Mutating a nanobody against the toxin RelE

A methionine stands on a helical face of the toxin RelE from Mycobacteriales, offering a flexible, oily side chain to a binder. Other nonpolar residues lie nearby, along with arginines, glutamates and a stretch of strand.

Target sequence: MTTKDRPYHVDVAGSARRDLRRPSGKIAMAIIEFITGPLAENPQRLSKVLRGELAAYRSARRGDYRVLFRIDDDKHAIVIVAIDHRAQIYRPR

Starting nanobody: EVQLQASGGGFVQPGGSLRLSCAASGSTSSVLVIGWFRQAPGKEREFVSAILNDDSGHSYYADSVKGRFTISRDNSKNTVYLQMNSLRAEDTATYYCAPLGYSSGRSQYRYWGQGTQVTVSS

Structure prediction before any mutation:
Amino acid sequence: MTTKDRPYHVDVAGSARRDLRRPSGKIAMAIIEFITGPLAENPQRLSKVLRGELAAYRSARRGDYRVLFRIDDDKHAIVIVAIDHRAQIYRPR
Amino acid sequence: EVQLQASGGGFVQPGGSLRLSCAASGSTSSVLVIGWFRQAPGKEREFVSAILNDDSGHSYYADSVKGRFTISRDNSKNTVYLQMNSLRAEDTATYYCAPLGYSSGRSQYRYWGQGTQVTVSS
């Protein structure tokens, strides 16, 4: 069995941990279940590659929230770096 | 590997209080969130409260328990508590605690374990 046949490890960076404090409890639990379940099982299918300077990153959507992450193929892991509301006016980094 | 054990349930009158304990055996360092859930007979398991397993200790509550329940953590005892005040008949359920998410691992460890019964009745 190759590492490609199993769910990715999930690493949540400090920035994304801070972002998780913003939504309500129900929404936060839904986001956590998404990133540790479906997204970890098929990160490419459930996300879009970003453009330009962010090309190393992918964006996935859960309800009104977006999850910014990168794939570390060597570690078979996804690294969650940001979680923000879909409001396009402000996005803290 | 972490194992979580819920305890502290019992019988209480409406308006009364109980404190539930969720004791961890093993390391919780890889666990992102420790959560409380409940299930009444014939109903689906529902989210009650959760606490981030980091220095912030940020807490979450279901709308139905906000203002009545308080989640807390004692790292010296490796235990999470749920203080339940102003209890109502609809709070009657089996309460479970579970680890949710990993910050650096693959495991989707969601053992519910044995729960603790809370019965609110006059």
């Amino acid at each position: 069995m190759t590492t490609k046949d199993r769910p990715y490890h999930v690493d949540v960076a400090g920035s994304a941990r801070r972002d998780l404090r913003r939504p309500s409890g129900k929404i936060a639990m839904a986001i956590i279940e998404f990133i540790t379940g479906p997204l970890a099982e098929n990160p490419q299918r459930l996300s879009k590659v970003l453009r330009g300077e962010l090309a190393a990153y992918r964006s996935a959507r859960r309800g009104d929230y977006r999850v910014l992450f990168r794939i570390d193929d060597d570690k078979h892991a996804i690294v969650i770096v940001a979680i923000d509301h879909r409001a396009q006016i402000y996005r803290p980094r | 590997e972490v194992q979580l054990q819920a305890s502290g349930g019992g019988f209480v009158q409406p308006g009364g209080s109980l404190r539930l304990s969720c004791a961890a055996s093993g390391s919780t360092s890889s666990v992102l969130v420790i959560g409380w859930f409940r299930q009444a007979p014939g109903k689906e398991r529902e989210f009650v409260s959760a606490i981030l397993n980091d220095d912030s200790g940020h807490s979450y509550y279901a709308d139905s328990v906000k203002g009545r329940f308080t989640i807390s953590r004692d790292n010296s005892k490796n235990t999470v508590y749920l203080q339940m005040n102003s209890l109502r008949a609809e709070d009657t359920a089996t309460y479970y605690c579970a680890p949710l998410g990993y910050s650096s691992g693959r495991s989707q460890y969601r053992y519910w374990g044995q729960g603790t019964q809370v019965t609110v009745s006059s």

All structures here are predicted, and each outcome is a computed assessment of the interface, not a measurement. Residues are numbered sequentially along each chain, without an antibody numbering scheme.

At the start, binder V33, F47, A50 and Y60 surround that methionine, target M29. The binder's CDR2 loop lies against target R21, and R110 in CDR3 forms a salt bridge with target E33.

The first trial changes G to Y at position 101 in CDR3, where the glycine grazes target I32 and T36. Predicted binding is greatly reduced, and the variant cannot be placed reliably. There may be no room for a ring, or the loop may need glycine's flexibility.

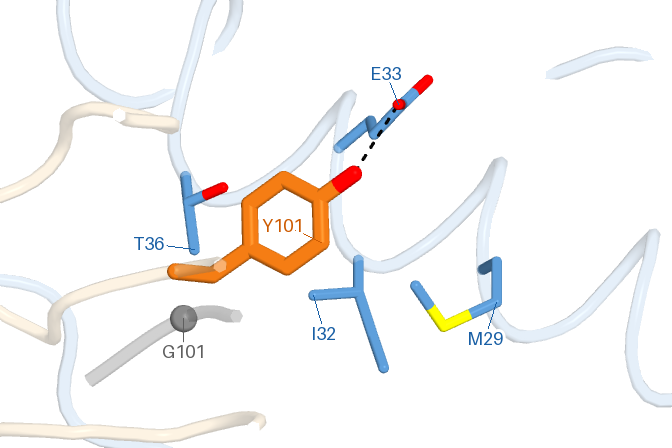
G to Y at position 101, with the old residue in gray, the new in orange and target M29, I32, E33 and T36 in blue. Throughout, dashed lines are the polar contacts of just the one model drawn; the discussion ignores those that don't recur across predictions.

Next comes S to R at position 29, a CDR1 site with no lasting target contact. Predicted binding is essentially unchanged. Binder L32 gains contact with target R17, but the arginine finds no partner, which probably explains the indifference.

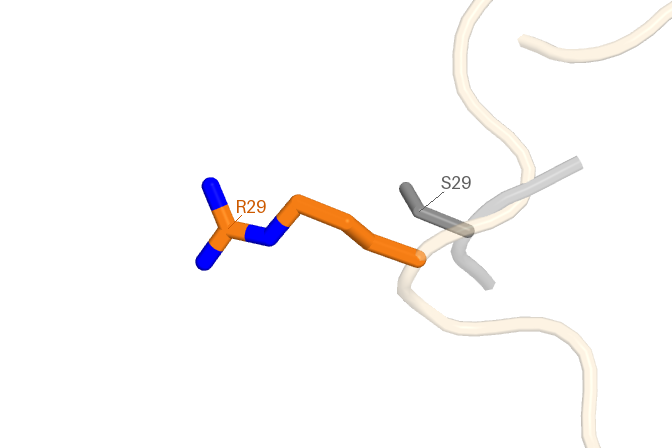
S to R at position 29, with no target residue near enough to draw.

In CDR2, A to F at position 50 enlarges a side chain resting on target M29. The variant is predicted to bind more weakly. The ring reaches target G25 and M29, while binder F37 and L100 replace V33 and Y60 against the methionine. The bulk seems to rearrange a pocket that already fits.

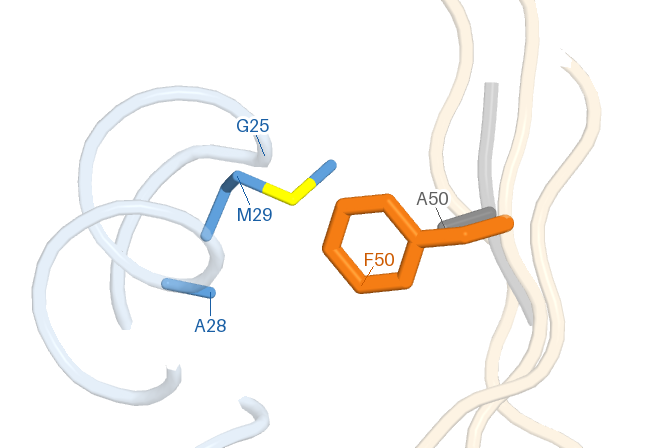
A to F at position 50, with target G25, A28 and M29.

Binder H58, also in CDR2, lies against target R21 and hydrogen bonds to its backbone. With H to W at position 58, predicted binding is reduced. Tryptophan touches target R21, A28, M29 and I32, but the hydrogen bond goes, the pose shifts and binder V33 leaves M29. The wider contact apparently fails to repay the disturbance.

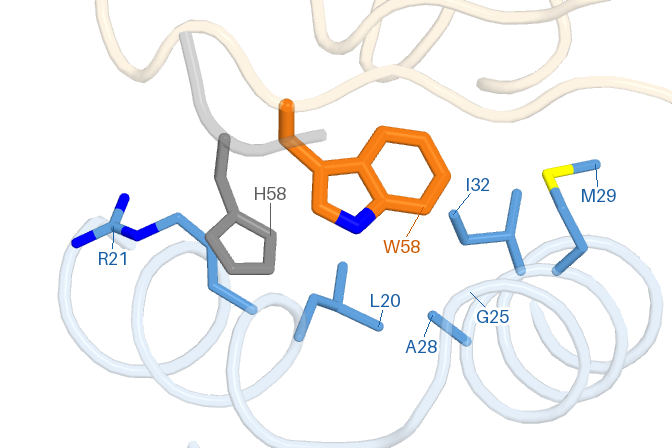
H to W at position 58, with target R21, A28, M29 and I32.

G to V at position 105 adds a side chain where CDR3 brushes target V10. Predicted binding stays about level. Valine meets target T36 and binder L32 reaches target R17, so new contacts alone do not guarantee a gain.

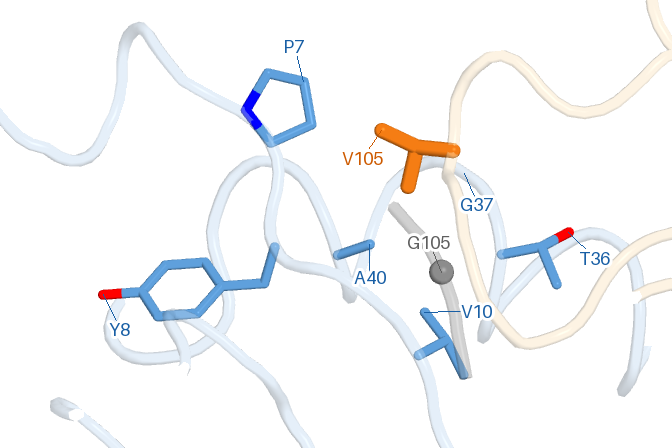
G to V at position 105 near target V10 and T36, with the old binder laid onto the new pose.

Next door, R to T at position 106 replaces an arginine that has no steady partner on the target. This makes no real difference to predicted binding. Threonine finds no partner either, suggesting that the charge here matters little.

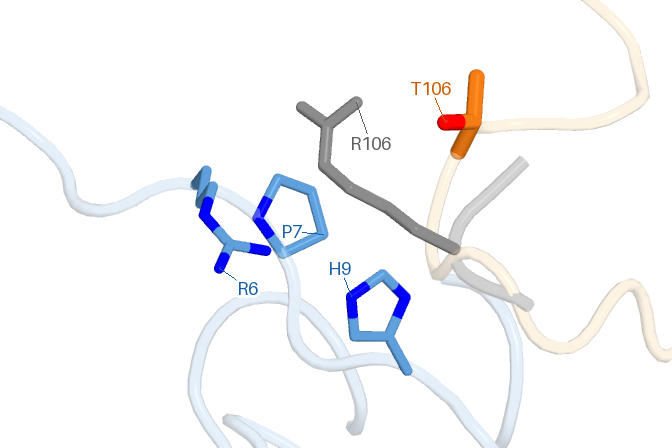
R to T at position 106, with target R6, P7 and H9.

In CDR1, L to D at position 32 swaps out a leucine that sits against target V12 and I32. Predicted binding falls sharply, and no dependable pose emerges. A likely cause is the cost of stripping water from a charged group beside nonpolar side chains.

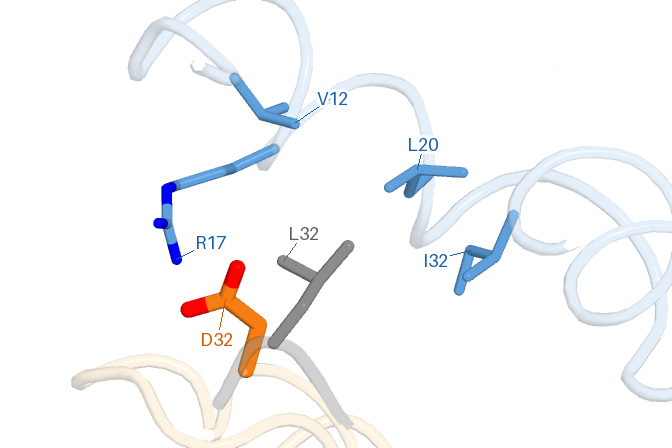
L to D at position 32 near target V12, R17, L20 and I32, with the variant laid onto the earlier pose.

G to Y at position 105 returns to the glycine that skims target V10. Predicted binding is about the same. Tyrosine only grazes target P7, so its ring probably remains mostly in solvent.

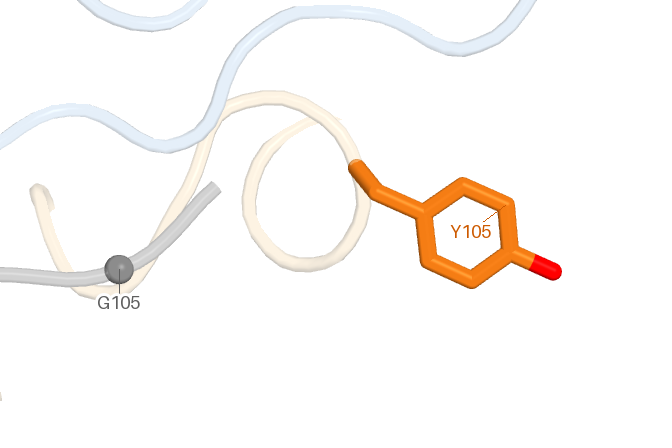
G to Y at position 105, with the old binder laid onto the new pose.

Still working from the starting sequence, L to W at position 52 alters a CDR2 residue that leans on target R21. Predicted binding is improved, and this becomes the best design so far. In a shifted pose, tryptophan lies on target V12 and R17, while binder L32, F37 and H58 gain target V10, M29 and R17, respectively. Binder V33 and A50 leave M29, and H58 loses its bond to the R21 backbone. The broad ring plausibly suits both a valine and the long side chain of an arginine, though the new seating may contribute too.

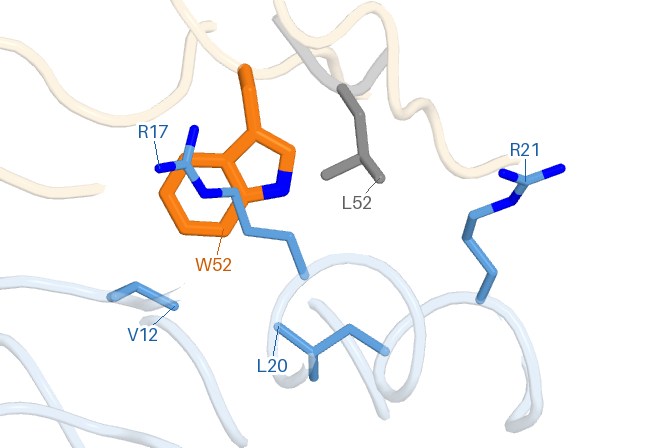
L to W at position 52, with target V12, R17, L20 and R21.

With W52 carried forward, the next mutation is S to H at position 103, in CDR3, whose backbone hydrogen bonds to target H9 and V10. Predicted binding holds steady. Histidine keeps those bonds and adds another to the V10 backbone, while binder F37 loses target M29. The main chain seems to do the work here.

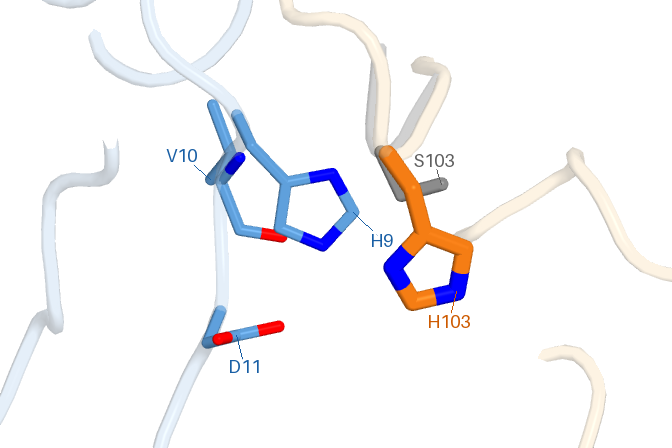
S to H at position 103, with target H9, V10 and D11.

G to I at position 105 replaces a glycine that now lightly touches target P7, Y8, V10, T36, G37, A40 and E41. Weaker binding is predicted. Isoleucine makes no stable contact, and as the pose shifts, binder L32, F37 and H58 lose the contacts gained with W52, although A50 regains target M29. Valine and tyrosine are tolerated in the starting design, so the W52 pose may leave less room here.

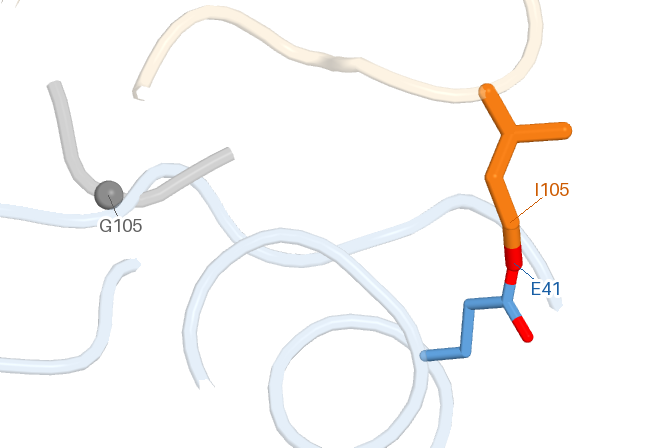
G to I at position 105 near target E41, with the old binder laid onto the new pose.

H to Y at position 58 exchanges a histidine that now contacts target R17, R18 and R21 and hydrogen bonds to R21. The variant is predicted to bind more tightly, so Y58 joins W52 in the best design so far. Tyrosine rests on R21 alone. Binder W52 trades target V12 for L20 and I32, and binder Y60 hydrogen bonds to the L20 backbone, while binder L32 and V33 release target V10 and I32. The benefit may come from how these neighbors settle against the helical face.

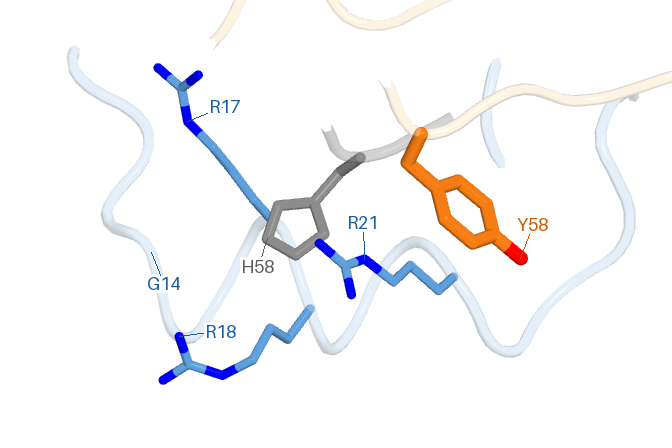
H to Y at position 58, with target G14, R17, R18 and R21.

W to F at position 52 shrinks the ring that covers target R17, L20 and I32. The result is a large drop in predicted binding. Phenylalanine keeps only L20, and new contacts from binder V33 to target I32 and binder R106 to target P7 apparently cannot compensate.

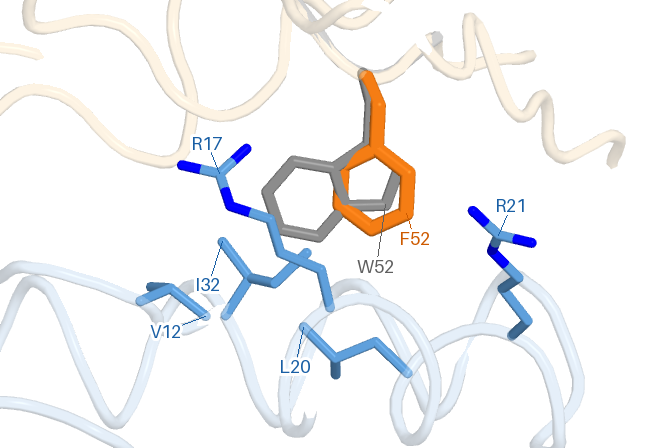
W to F at position 52, with target R17, L20 and I32.

Y to S at position 58 removes the ring lying on target R21. Predicted binding is reduced. Serine hydrogen bonds to R21, but binder W52 slips from target L20 toward V12, and binder Y60 loses its L20 bond and its contact with target G25. Tyrosine may therefore help position its neighbors.

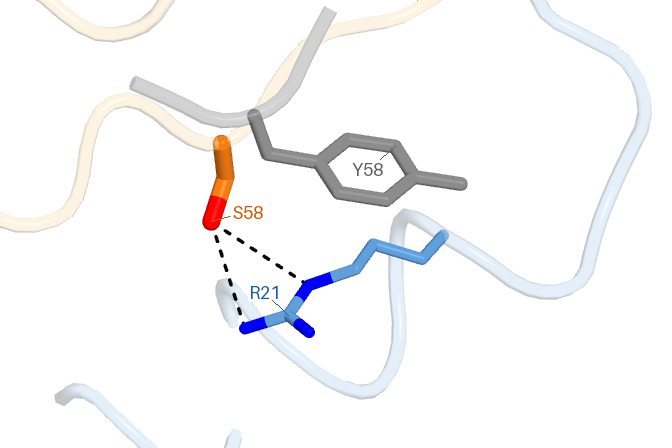
Y to S at position 58, with target R21.

W to S at position 52 puts a small polar group in place of the ring on target R17, L20 and I32. Predicted binding is roughly unchanged, and W52 stays. Serine has no steady contact, but binder L32 engages target V12 and I32, and binder S56 hydrogen bonds to target R21. Perhaps serine permits a compensating adjustment that phenylalanine blocks, though the contacts do not fully explain the contrast.

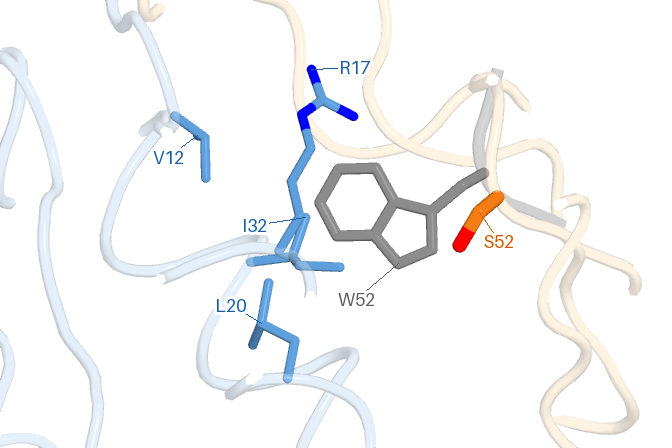
W to S at position 52, with target V12, R17, L20 and I32.

L to I at position 32 moves the branch point of a side chain that now only skims target V12, R17 and T36. This design is predicted to bind more weakly. Isoleucine presses on T36, but binder S107 loses its backbone bond to that residue, and binder Y60 loses its bond to target L20 and its contact with G25. Branching nearer the backbone may unsettle these interactions, outweighing contacts gained by binder V33, W52 and Y58.

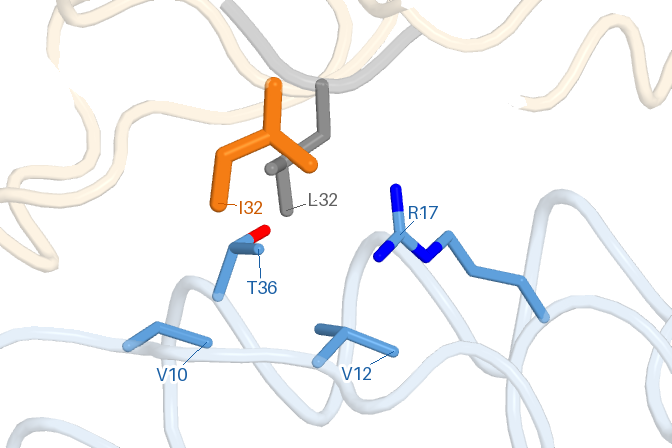
L to I at position 32, with target V10, V12, R17 and T36.

The best design overall combines L to W at position 52 with H to Y at position 58, and is predicted to bind far more tightly than the start.

Final sequence: EVQLQASGGGFVQPGGSLRLSCAASGSTSSVLVIGWFRQAPGKEREFVSAIWNDDSGYSYYADSVKGRFTISRDNSKNTVYLQMNSLRAEDTATYYCAPLGYSSGRSQYRYWGQGTQVTVSS

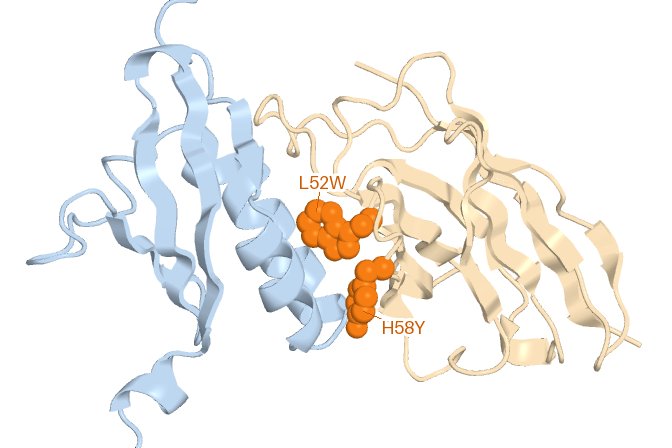
The final complex, with the target in pale blue, the binder in pale orange and the changed side chains W52 and Y58 as orange spheres.

Against this target, the predictions favor aromatic side chains along the helical face: binder W52 on target R17, L20 and I32, binder Y58 on target R21, and framework Y60 bonded to the target L20 backbone. Tyrosine is the best residue tried at position 58. Size alone is no guide at position 52, where serine roughly matches tryptophan. Binder F47 and L100 cover target M29, while binder D54 and R110 supply opposite charges for target R17 and E33. CDR3 adds backbone hydrogen bonds, from S103 to target V10 and from R106 and S107 to target T36.

The predictions also favor keeping binder L32 and the small residues A50, G101 and G105. They argue against aspartate or isoleucine at position 32, a ring at 50 or 101, phenylalanine at 52, tryptophan or serine at 58, and isoleucine at 105.